Designing a minibinder against a bacterial transcriptional regulator

Target sequence: MPALEKKYFKELYPLKAIHNDEDYRYALKSMESVFDETDGRLAEYAETLAILIEYYEDAHFQINEEDGVEILKFLMDQNNLKQKDIVGIIGGKSTVSEVLSGKRPLNLHHIKALSEKFNVKMSTFV

Starting binder: MVSVKALLKLGGETAFEILENAVENTEKRIEESGEITEEQEELIEELKKILRKFYKLYRKGLGRSPEAVEALEKFLKILEKLKKQ

Backbone model:
């Protein structure tokens, strides 16, 4: 299907590794120009480019401790859970309070227990 | 309420699963508290529509685009509105 102009392909981010912010922004703009393609070569291009973008994002947009606590609070709220309901999962009452206030970081044992409790990946909290 | 920034860092698949569960839990809470109103039904359907839009954007590599951010911001506002009801 020749639905695509030759010039259009030459201006798209080539299907290569994304090494920096400039490559990333170019890749995102390229995805915007092909967003609505559902089949054909541009759809295949978009699918592959999405994989490259995701790989770059996974390496450069990491969850930090502050974000992990925000997500924990959201999960507690959505499941109608209070601090007392997390006691025993991540330790005692003071530990829970300190984690939720940001005074104490989650450790690996906490993250494992929480991921099992909420049925989410451990990376949700790390 | 969780920030859009935190949701974007999770990645689209994980964020989608968490938000989908939030809609389901909200639906259950409202049904258990009484009869669901027409407004509540409309808001819940809007949440589901926004999630479908977000997932489509994510699969196309636009999960952090301005359109995706706007969709998630709207989602969280509606979810908060339903929480107050």
């Amino acid at each position: 299907m020749p639905a695509l102009e030759k010039k259009y392909f030459k201006e798209l981010y080539p299907l290569k590794a994304i090494h920096n912010d400039e490559d990333y922004r170019y890749a995102l703009k390229s995805m915007e120009s092909v967003f609505d393609e559902t089949d054909g070569r541009l759809a295949e291009y978009a699918e592959t480019l999405a994989i490259l973008i995701e790989y770059y994002e996974d390496a450069h947009f990491q969850i930090n401790e502050e974000d992990g606590v925000e997500i924990l609070k959201f999960l507690m709220d959505q499941n109608n859970l209070k601090q007392k309901d997390i006691v025993g999962i991540i330790g005692g009452k003071s530990t829970v309070s300190e984690v939720l206030s940001g005074k104490r970081p989650l450790n690996l044992h906490h993250i494992k227990a929480l991921s099992e409790k909420f049925n989410v990946k451990m990376s949700t909290f790390v | 309420m969780v920030s859009v920034k935190a949701l974007l860092k999770l990645g689209g698949e994980t964020a989608f699963e968490i938000l989908e569960n939030a809609v389901e839990n909200t639906e259950k809470r409202i049904e258990e508290s009484g009869e669901i109103t027409e407004e509540q039904e409309e808001l819940i359907e809007e949440l589901k529509k926004i999630l479908r839009k977000f997932y489509k954007l994510y699969r196309k590599g636009l999960g952090r685009s301005p359109e995706a951010v706007e969709a998630l911001e709207k989602f969280l506002k509606i979810l908060e509105k339903l929480k107050k009801q």

All structures and binding effects here are model predictions, and experiments might show something different.

The first candidate carries M1Y and L62V, and it ranks far lower than the starting design. It has no reliable pose, so the cause is unclear. The binder's Met1 originally rests on target Phe74, and its loop residue Leu62 on target Met31, Glu32 and Phe35, a patch that a shorter valine may struggle to reach.

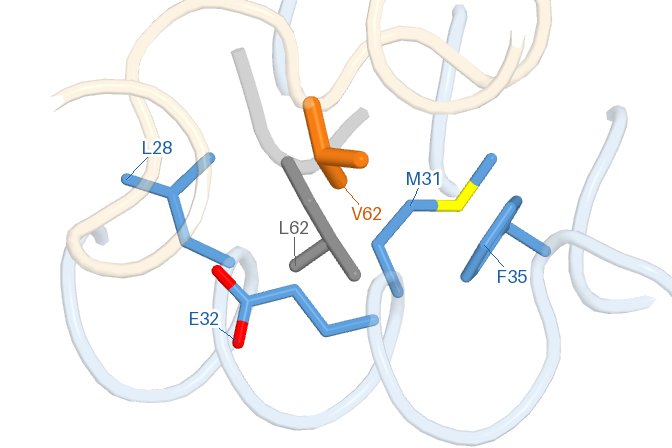
L62V beside target Leu28, Met31, Glu32 and Phe35, with the old side chain gray, the new one orange and the target's residues blue. Here and below, any dashes link polar atoms that lie close in one sampled model; the text goes by what most predictions agree on, which may be fewer bonds.

With L57M, L62F, L79I and K83D, the modelled interaction gets much weaker. No dependable pose emerges. Three swaps reshape leucines lying against target Phe35 or Phe74. The fourth turns a salt bridge partner of target Asp77 into another acid, which could repel it.

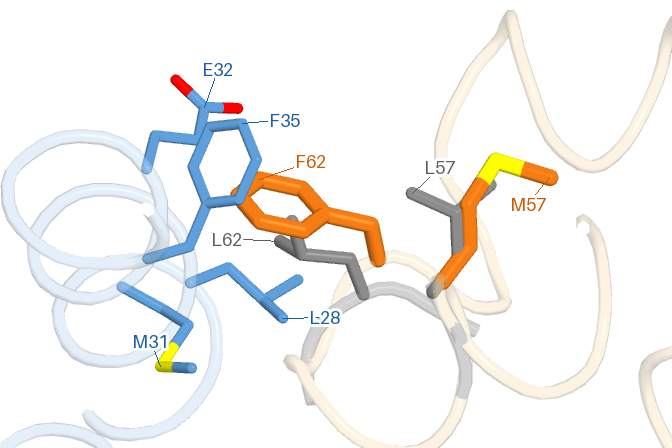
L62F and L57M with target Leu28, Met31, Glu32 and Phe35.

Together, T26W and E67K are expected to help. On binder helix 2, Thr26 only grazes target Gln78, whereas tryptophan hydrogen-bonds to it. On helix 4, the new Lys67 comes just within reach of target Glu32, where a positive charge plausibly fits better than an acid. Binder Glu13 also gains a salt bridge to target Lys121. This candidate becomes the parent, the design on which further swaps are made.

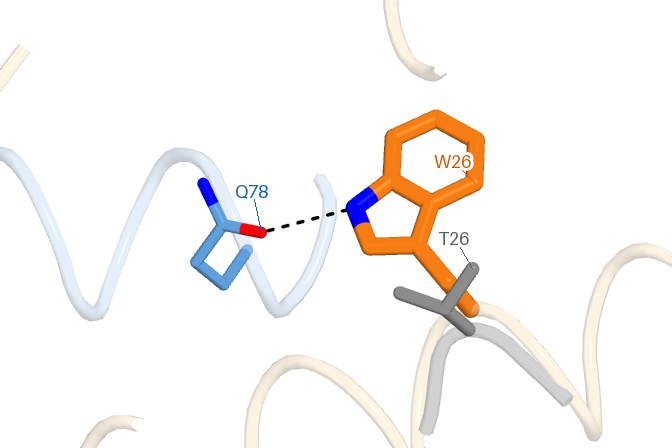
T26W next to target Gln78.

The candidate with V2Q and L79Y badly underperforms the parent in silico. In the parent, binder Val2 covers target Ile71 and Phe74, while binder Leu79 meets target Phe74 and Gln78. A polar amide or a bulky ring may suit this largely hydrophobic surface poorly, though the new pose is too uncertain to tell.

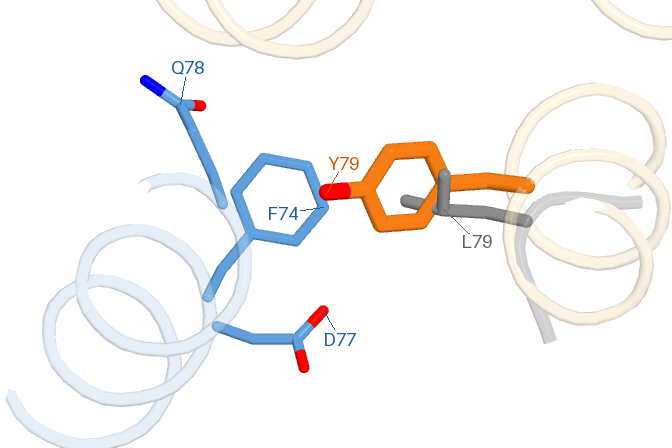
L79Y with target Phe74, Asp77 and Gln78.

Combining N25L, L62I, S65N and L79E is expected to reduce affinity sharply. The model cannot place this binder with confidence. Leucine cannot keep the side-chain hydrogen bond from binder Asn25 to target Asn79, and glutamate puts a charge where binder Leu79 meets target Phe74. The two loop swaps may contribute as well.

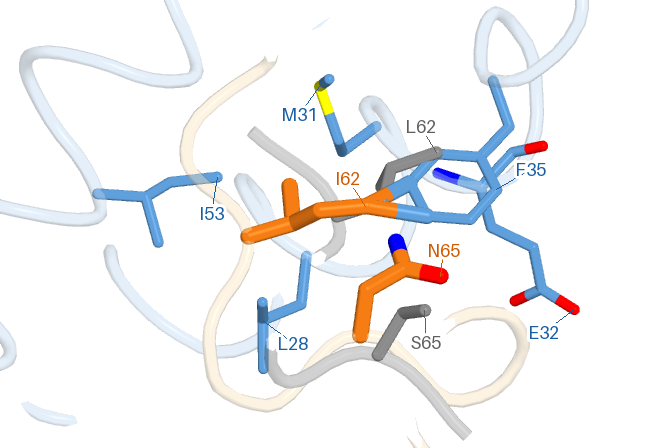
L62I and S65N near target Leu28, Met31, Glu32, Phe35 and Ile53.

A candidate with V2I, L8K, T14D and K60R ranks higher. The larger binder Ile2 adds target Glu70 to its contacts with Ile71 and Phe74, and on helix 1 the new Lys8 reaches target Phe61. Binder Asp14 trades threonine's packing against target Thr124 for a hydrogen bond to Ser123. On helix 3, Arg60 keeps lysine's contact with target Phe35 and hydrogen-bonds to the backbone of Val34, Phe35 and Glu37, as a guanidinium group with several donors can. The credit cannot be divided, and all four swaps pass into the new parent.

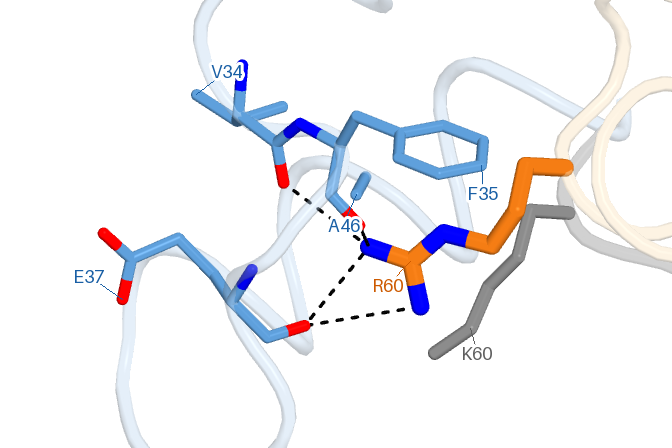
K60R with target Val34, Phe35, Glu37 and Ala46.

The swaps I2S, E13D, D14N and R64G are expected to hurt severely. No trustworthy pose remains, but each alters a contact in the parent. Serine removes most of binder Ile2's hydrophobic bulk, aspartate shortens the reach to target Lys121, and asparagine neutralizes the partner of target Ser123. Glycine deletes binder Arg64's side chain, which lies on target Phe61 and pairs with Glu57.

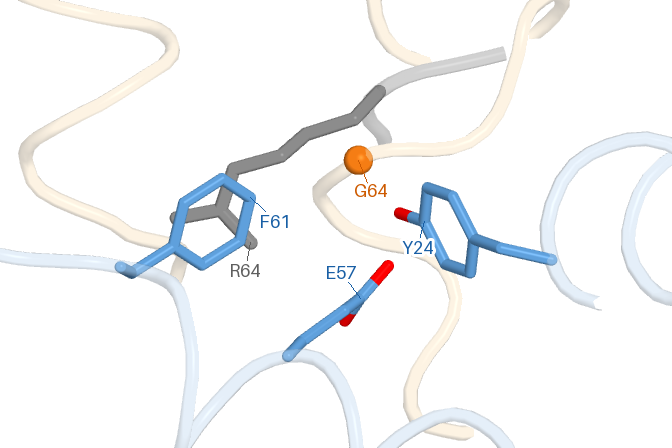
R64G with target Tyr24, Glu57 and Phe61.

When A22L joins K67A, the candidate ranks far below the parent. Binder Leu22 touches target Phe74 as well as alanine's partner Gln78, while binder Ala67 gives up a light contact with target Glu32. The binder's first three residues also lose contacts with target Phe74, Ile71 and Glu70. One reading is that the extra bulk at position 22 unseats the N-terminus, so a local gain costs packing elsewhere.

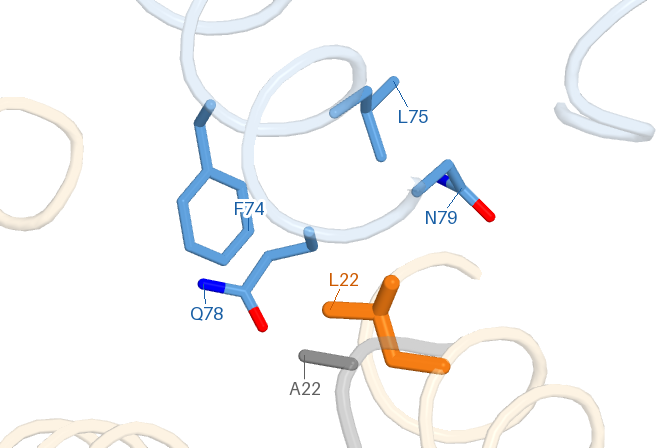
A22L among target Phe74, Leu75, Gln78 and Asn79.

N21K and L62E make the modelled interaction much weaker. The pose is unreliable, leaving only inference. Binder Asn21 hydrogen-bonds to target Asn79 in the parent, and lysine may not match that geometry. Glutamate at binder position 62 would bring a charge against hydrophobic target Leu28, Met31 and Phe35, right beside the like-charged Glu32.

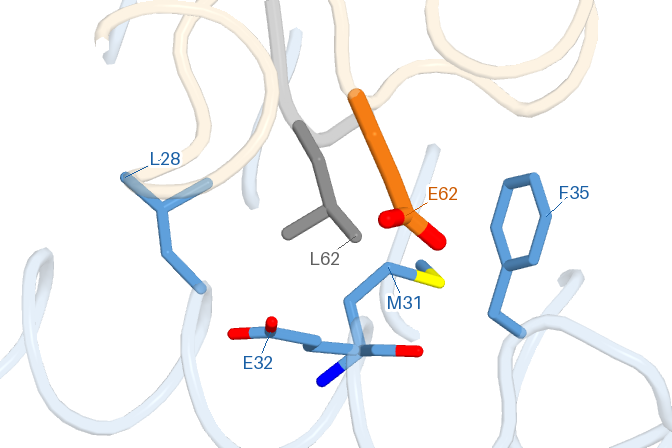
L62E with target Leu28, Met31, Glu32 and Phe35.

For A6Q, L10F, L62R and R64E, the expected result is a steep drop in affinity. The model finds no convincing pose. On binder helix 1, larger side chains could crowd the surface where Leu10 meets target Ile63, Ile71 and Thr124. In the binder loop, Arg62 puts a charge on a hydrophobic patch, and Glu64 would face target Glu57 with the same charge.

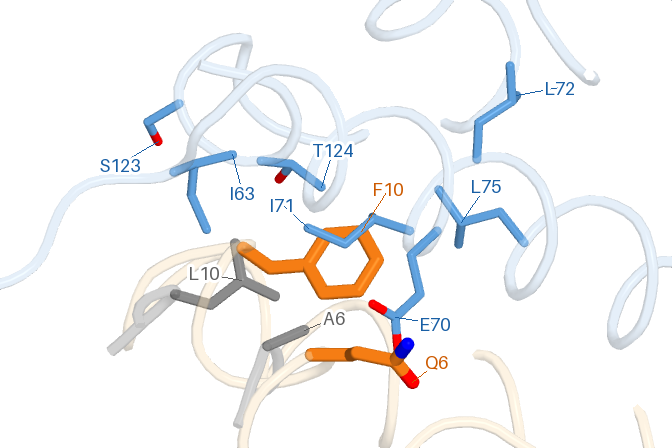
L10F and A6Q, laid onto the parent's pose, near target Ile63, Glu70, Ile71, Leu75 and Thr124.

The pair K8L and D14T underperforms in silico. Both restore starting residues. Binder Leu8 only brushes target Phe61, and binder Thr14 loses the hydrogen bond to target Ser123, keeping just a faint contact with Thr124. This suggests that Lys8, Asp14 or both contribute to the parent's earlier gain.

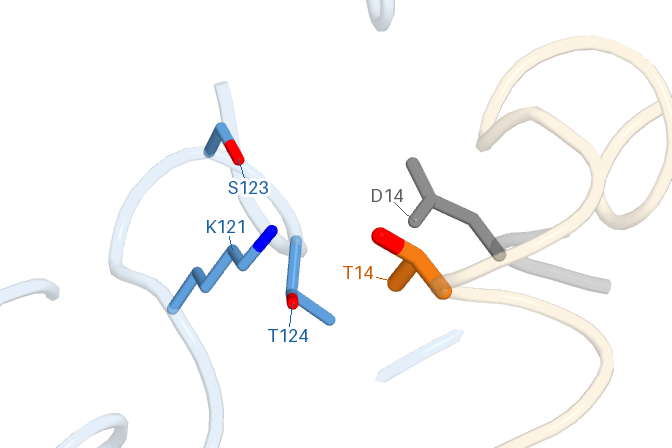
D14T with target Lys121, Ser123 and Thr124.

A candidate bearing I2T, R29L, L57V and G61M ranks much lower. With no secure pose, several explanations stay open. Binder Thr2 and Val57 offer less hydrophobic surface to target Phe74 and Phe35, respectively. Leucine cannot reproduce binder Arg29's hydrogen bonds to the target backbone, and methionine may not fit where binder Gly61 skims target Ala50 and Ile53.

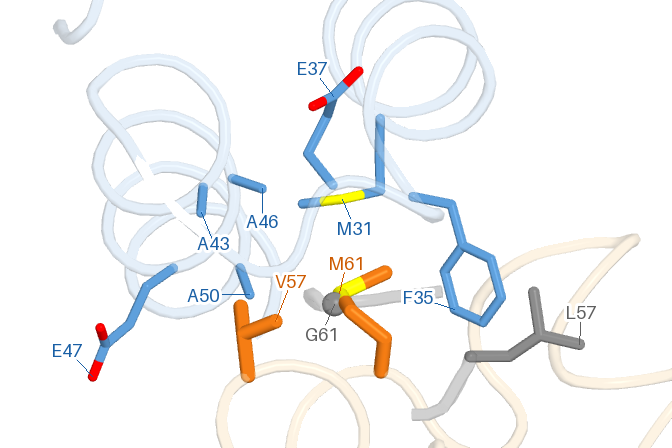
G61M and L57V near target Met31, Phe35, Glu37, Ala46 and Ala50.

With A6V and L62M, the modelled interaction gets stronger. Binder Ala6 hardly meets the target, but valine settles against target Asp67, Glu70 and Ile71, apparently filling spare room. Binder Met62 keeps leucine's contacts with target Met31, Glu32 and Phe35, though not Leu28, and its flexible, unbranched chain may adapt well there. Binder Lys67 now forms a salt bridge with target Glu32. Either swap could be responsible, and both are carried forward.

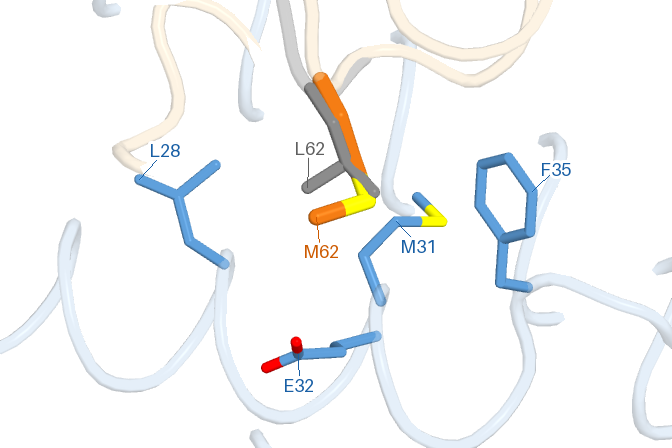
L62M with target Leu28, Met31, Glu32 and Phe35.

Introducing I2Y, D14N, L19F and K67Y is expected to hurt substantially. Binder Tyr2 keeps target Phe74 but loses Glu70 and Ile71, while binder Phe19 meets Phe74 just as leucine does. Binder Asn14 drops the bond to target Ser123, and binder Tyr67 replaces the salt bridge to target Glu32 with a hydrogen bond. The pose shifts, perhaps to accommodate the new rings, and binder Lys9 loses its salt bridge to target Asp67.

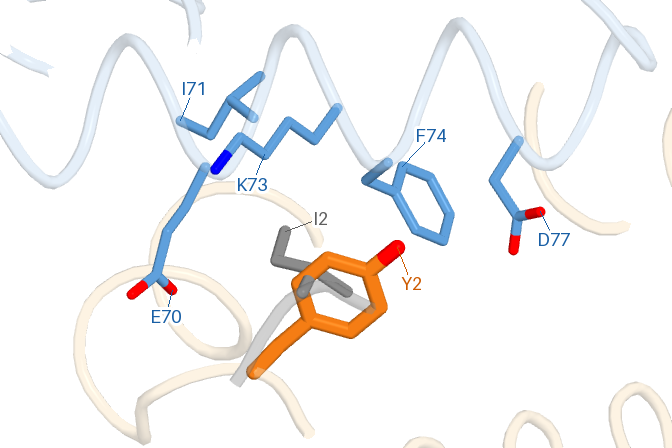
I2Y with target Glu70, Ile71, Lys73, Phe74 and Asp77.

The set L19N, N21M, S65Q and K67M falls far short of the parent in silico. Binder Asn19 nearly loses touch with target Phe74, and binder Met21 exchanges a hydrogen bond to target Asn79 for packing on Leu75. Binder Gln65 gains a hydrogen bond to target Glu57, while binder Met67 touches target Glu32 and Phe35 without a salt bridge. The new contacts seem not to offset the losses.

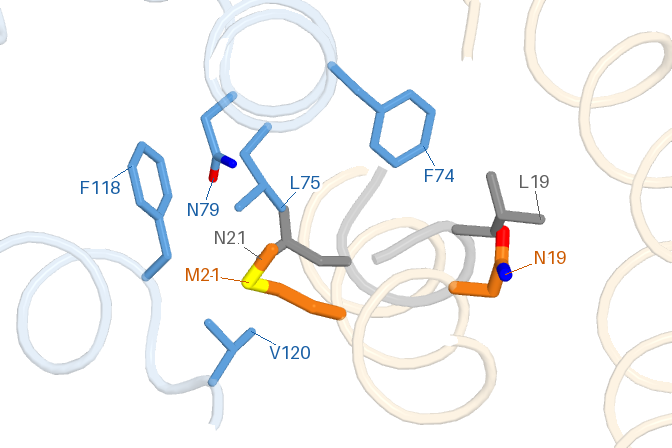
N21M and L19N with target Phe74, Leu75, Asn79, Phe118 and Val120.

R29M and R59K leave the ranking about the same. Binder Met29 gives up arginine's hydrogen bonds to the backbone of target Asp77 and Gln78, and binder position 59 makes no lasting contact either way. The salt bridge from binder Lys67 to target Glu32 also disappears, so these polar links appear dispensable here. The parent stays.

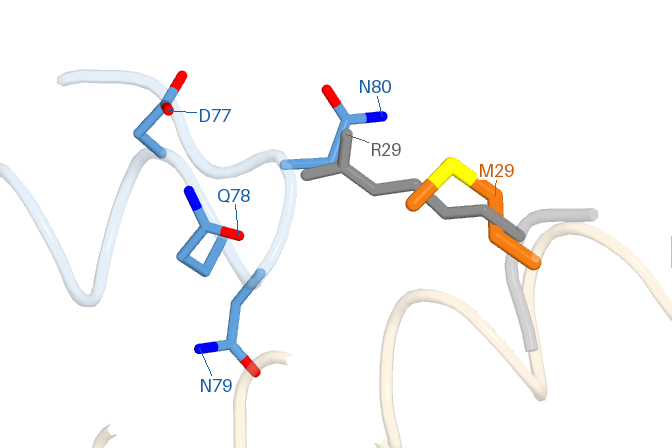
R29M near target Asp77, Gln78, Asn79 and Asn80.

With E31K and E41K, predicted affinity is essentially unchanged. Neither binder position holds a steady target contact before or after, which probably explains why reversing their charges is tolerated. Binder Glu17 gains a salt bridge to target Lys121 as binder Lys67 loses its own to target Glu32. The parent is retained.

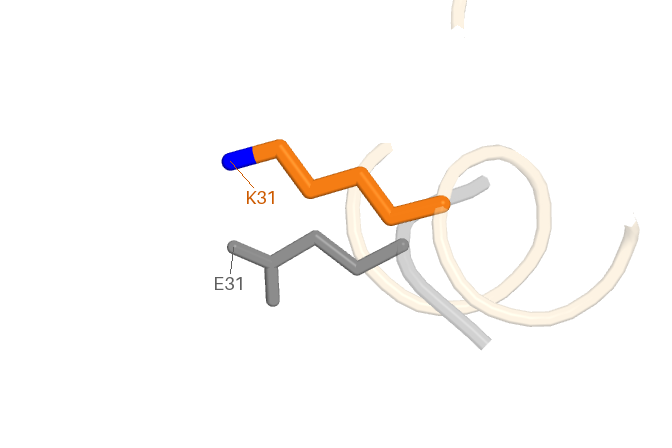
E31K, with no target residue close enough to be drawn.

The best design carries V2I, A6V, L8K, T14D, T26W, K60R, L62M and E67K. It ranks far higher than the start and has a confidently predicted interface.

Final binder: MISVKVLKKLGGEDAFEILENAVENWEKRIEESGEITEEQEELIEELKKILRKFYKLYRRGMGRSPKAVEALEKFLKILEKLKKQ

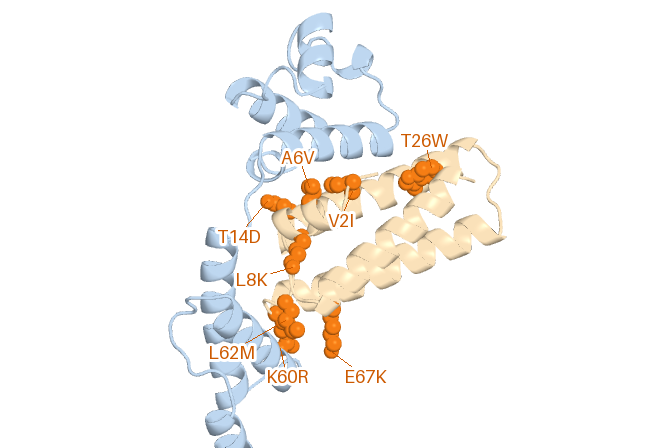
The whole final complex, with the target pale blue, the binder pale orange and the side chains that differ from the start as orange spheres.

The predictions favor a binder that covers two hydrophobic areas of this target with moderately sized aliphatic side chains. Binder Ile2, Val6, Leu10, Ile18, Leu19 and Leu79 cover the area around target Ile71 and Phe74, with a small Ala22 alongside. Binder Leu57 and Met62 cover the area around target Met31 and Phe35, with Arg60 bonding to the nearby backbone. The favored polar pairings are binder Asp14 with target Ser123, binder Asn21 and Asn25 with target Asn79, and binder Trp26 with target Gln78. Long basic side chains at binder positions 8 and 64 suit target Phe61, and binder Lys9, Glu13, Arg64 and Lys83 meet opposite charges.

The predictions disfavor polar or aromatic residues at binder positions 2 and 79, replacements other than methionine for Leu62, extra bulk at 22, and acids facing target Glu57 or Asp77. Every candidate changes several residues at once, so these preferences are inferences from combinations.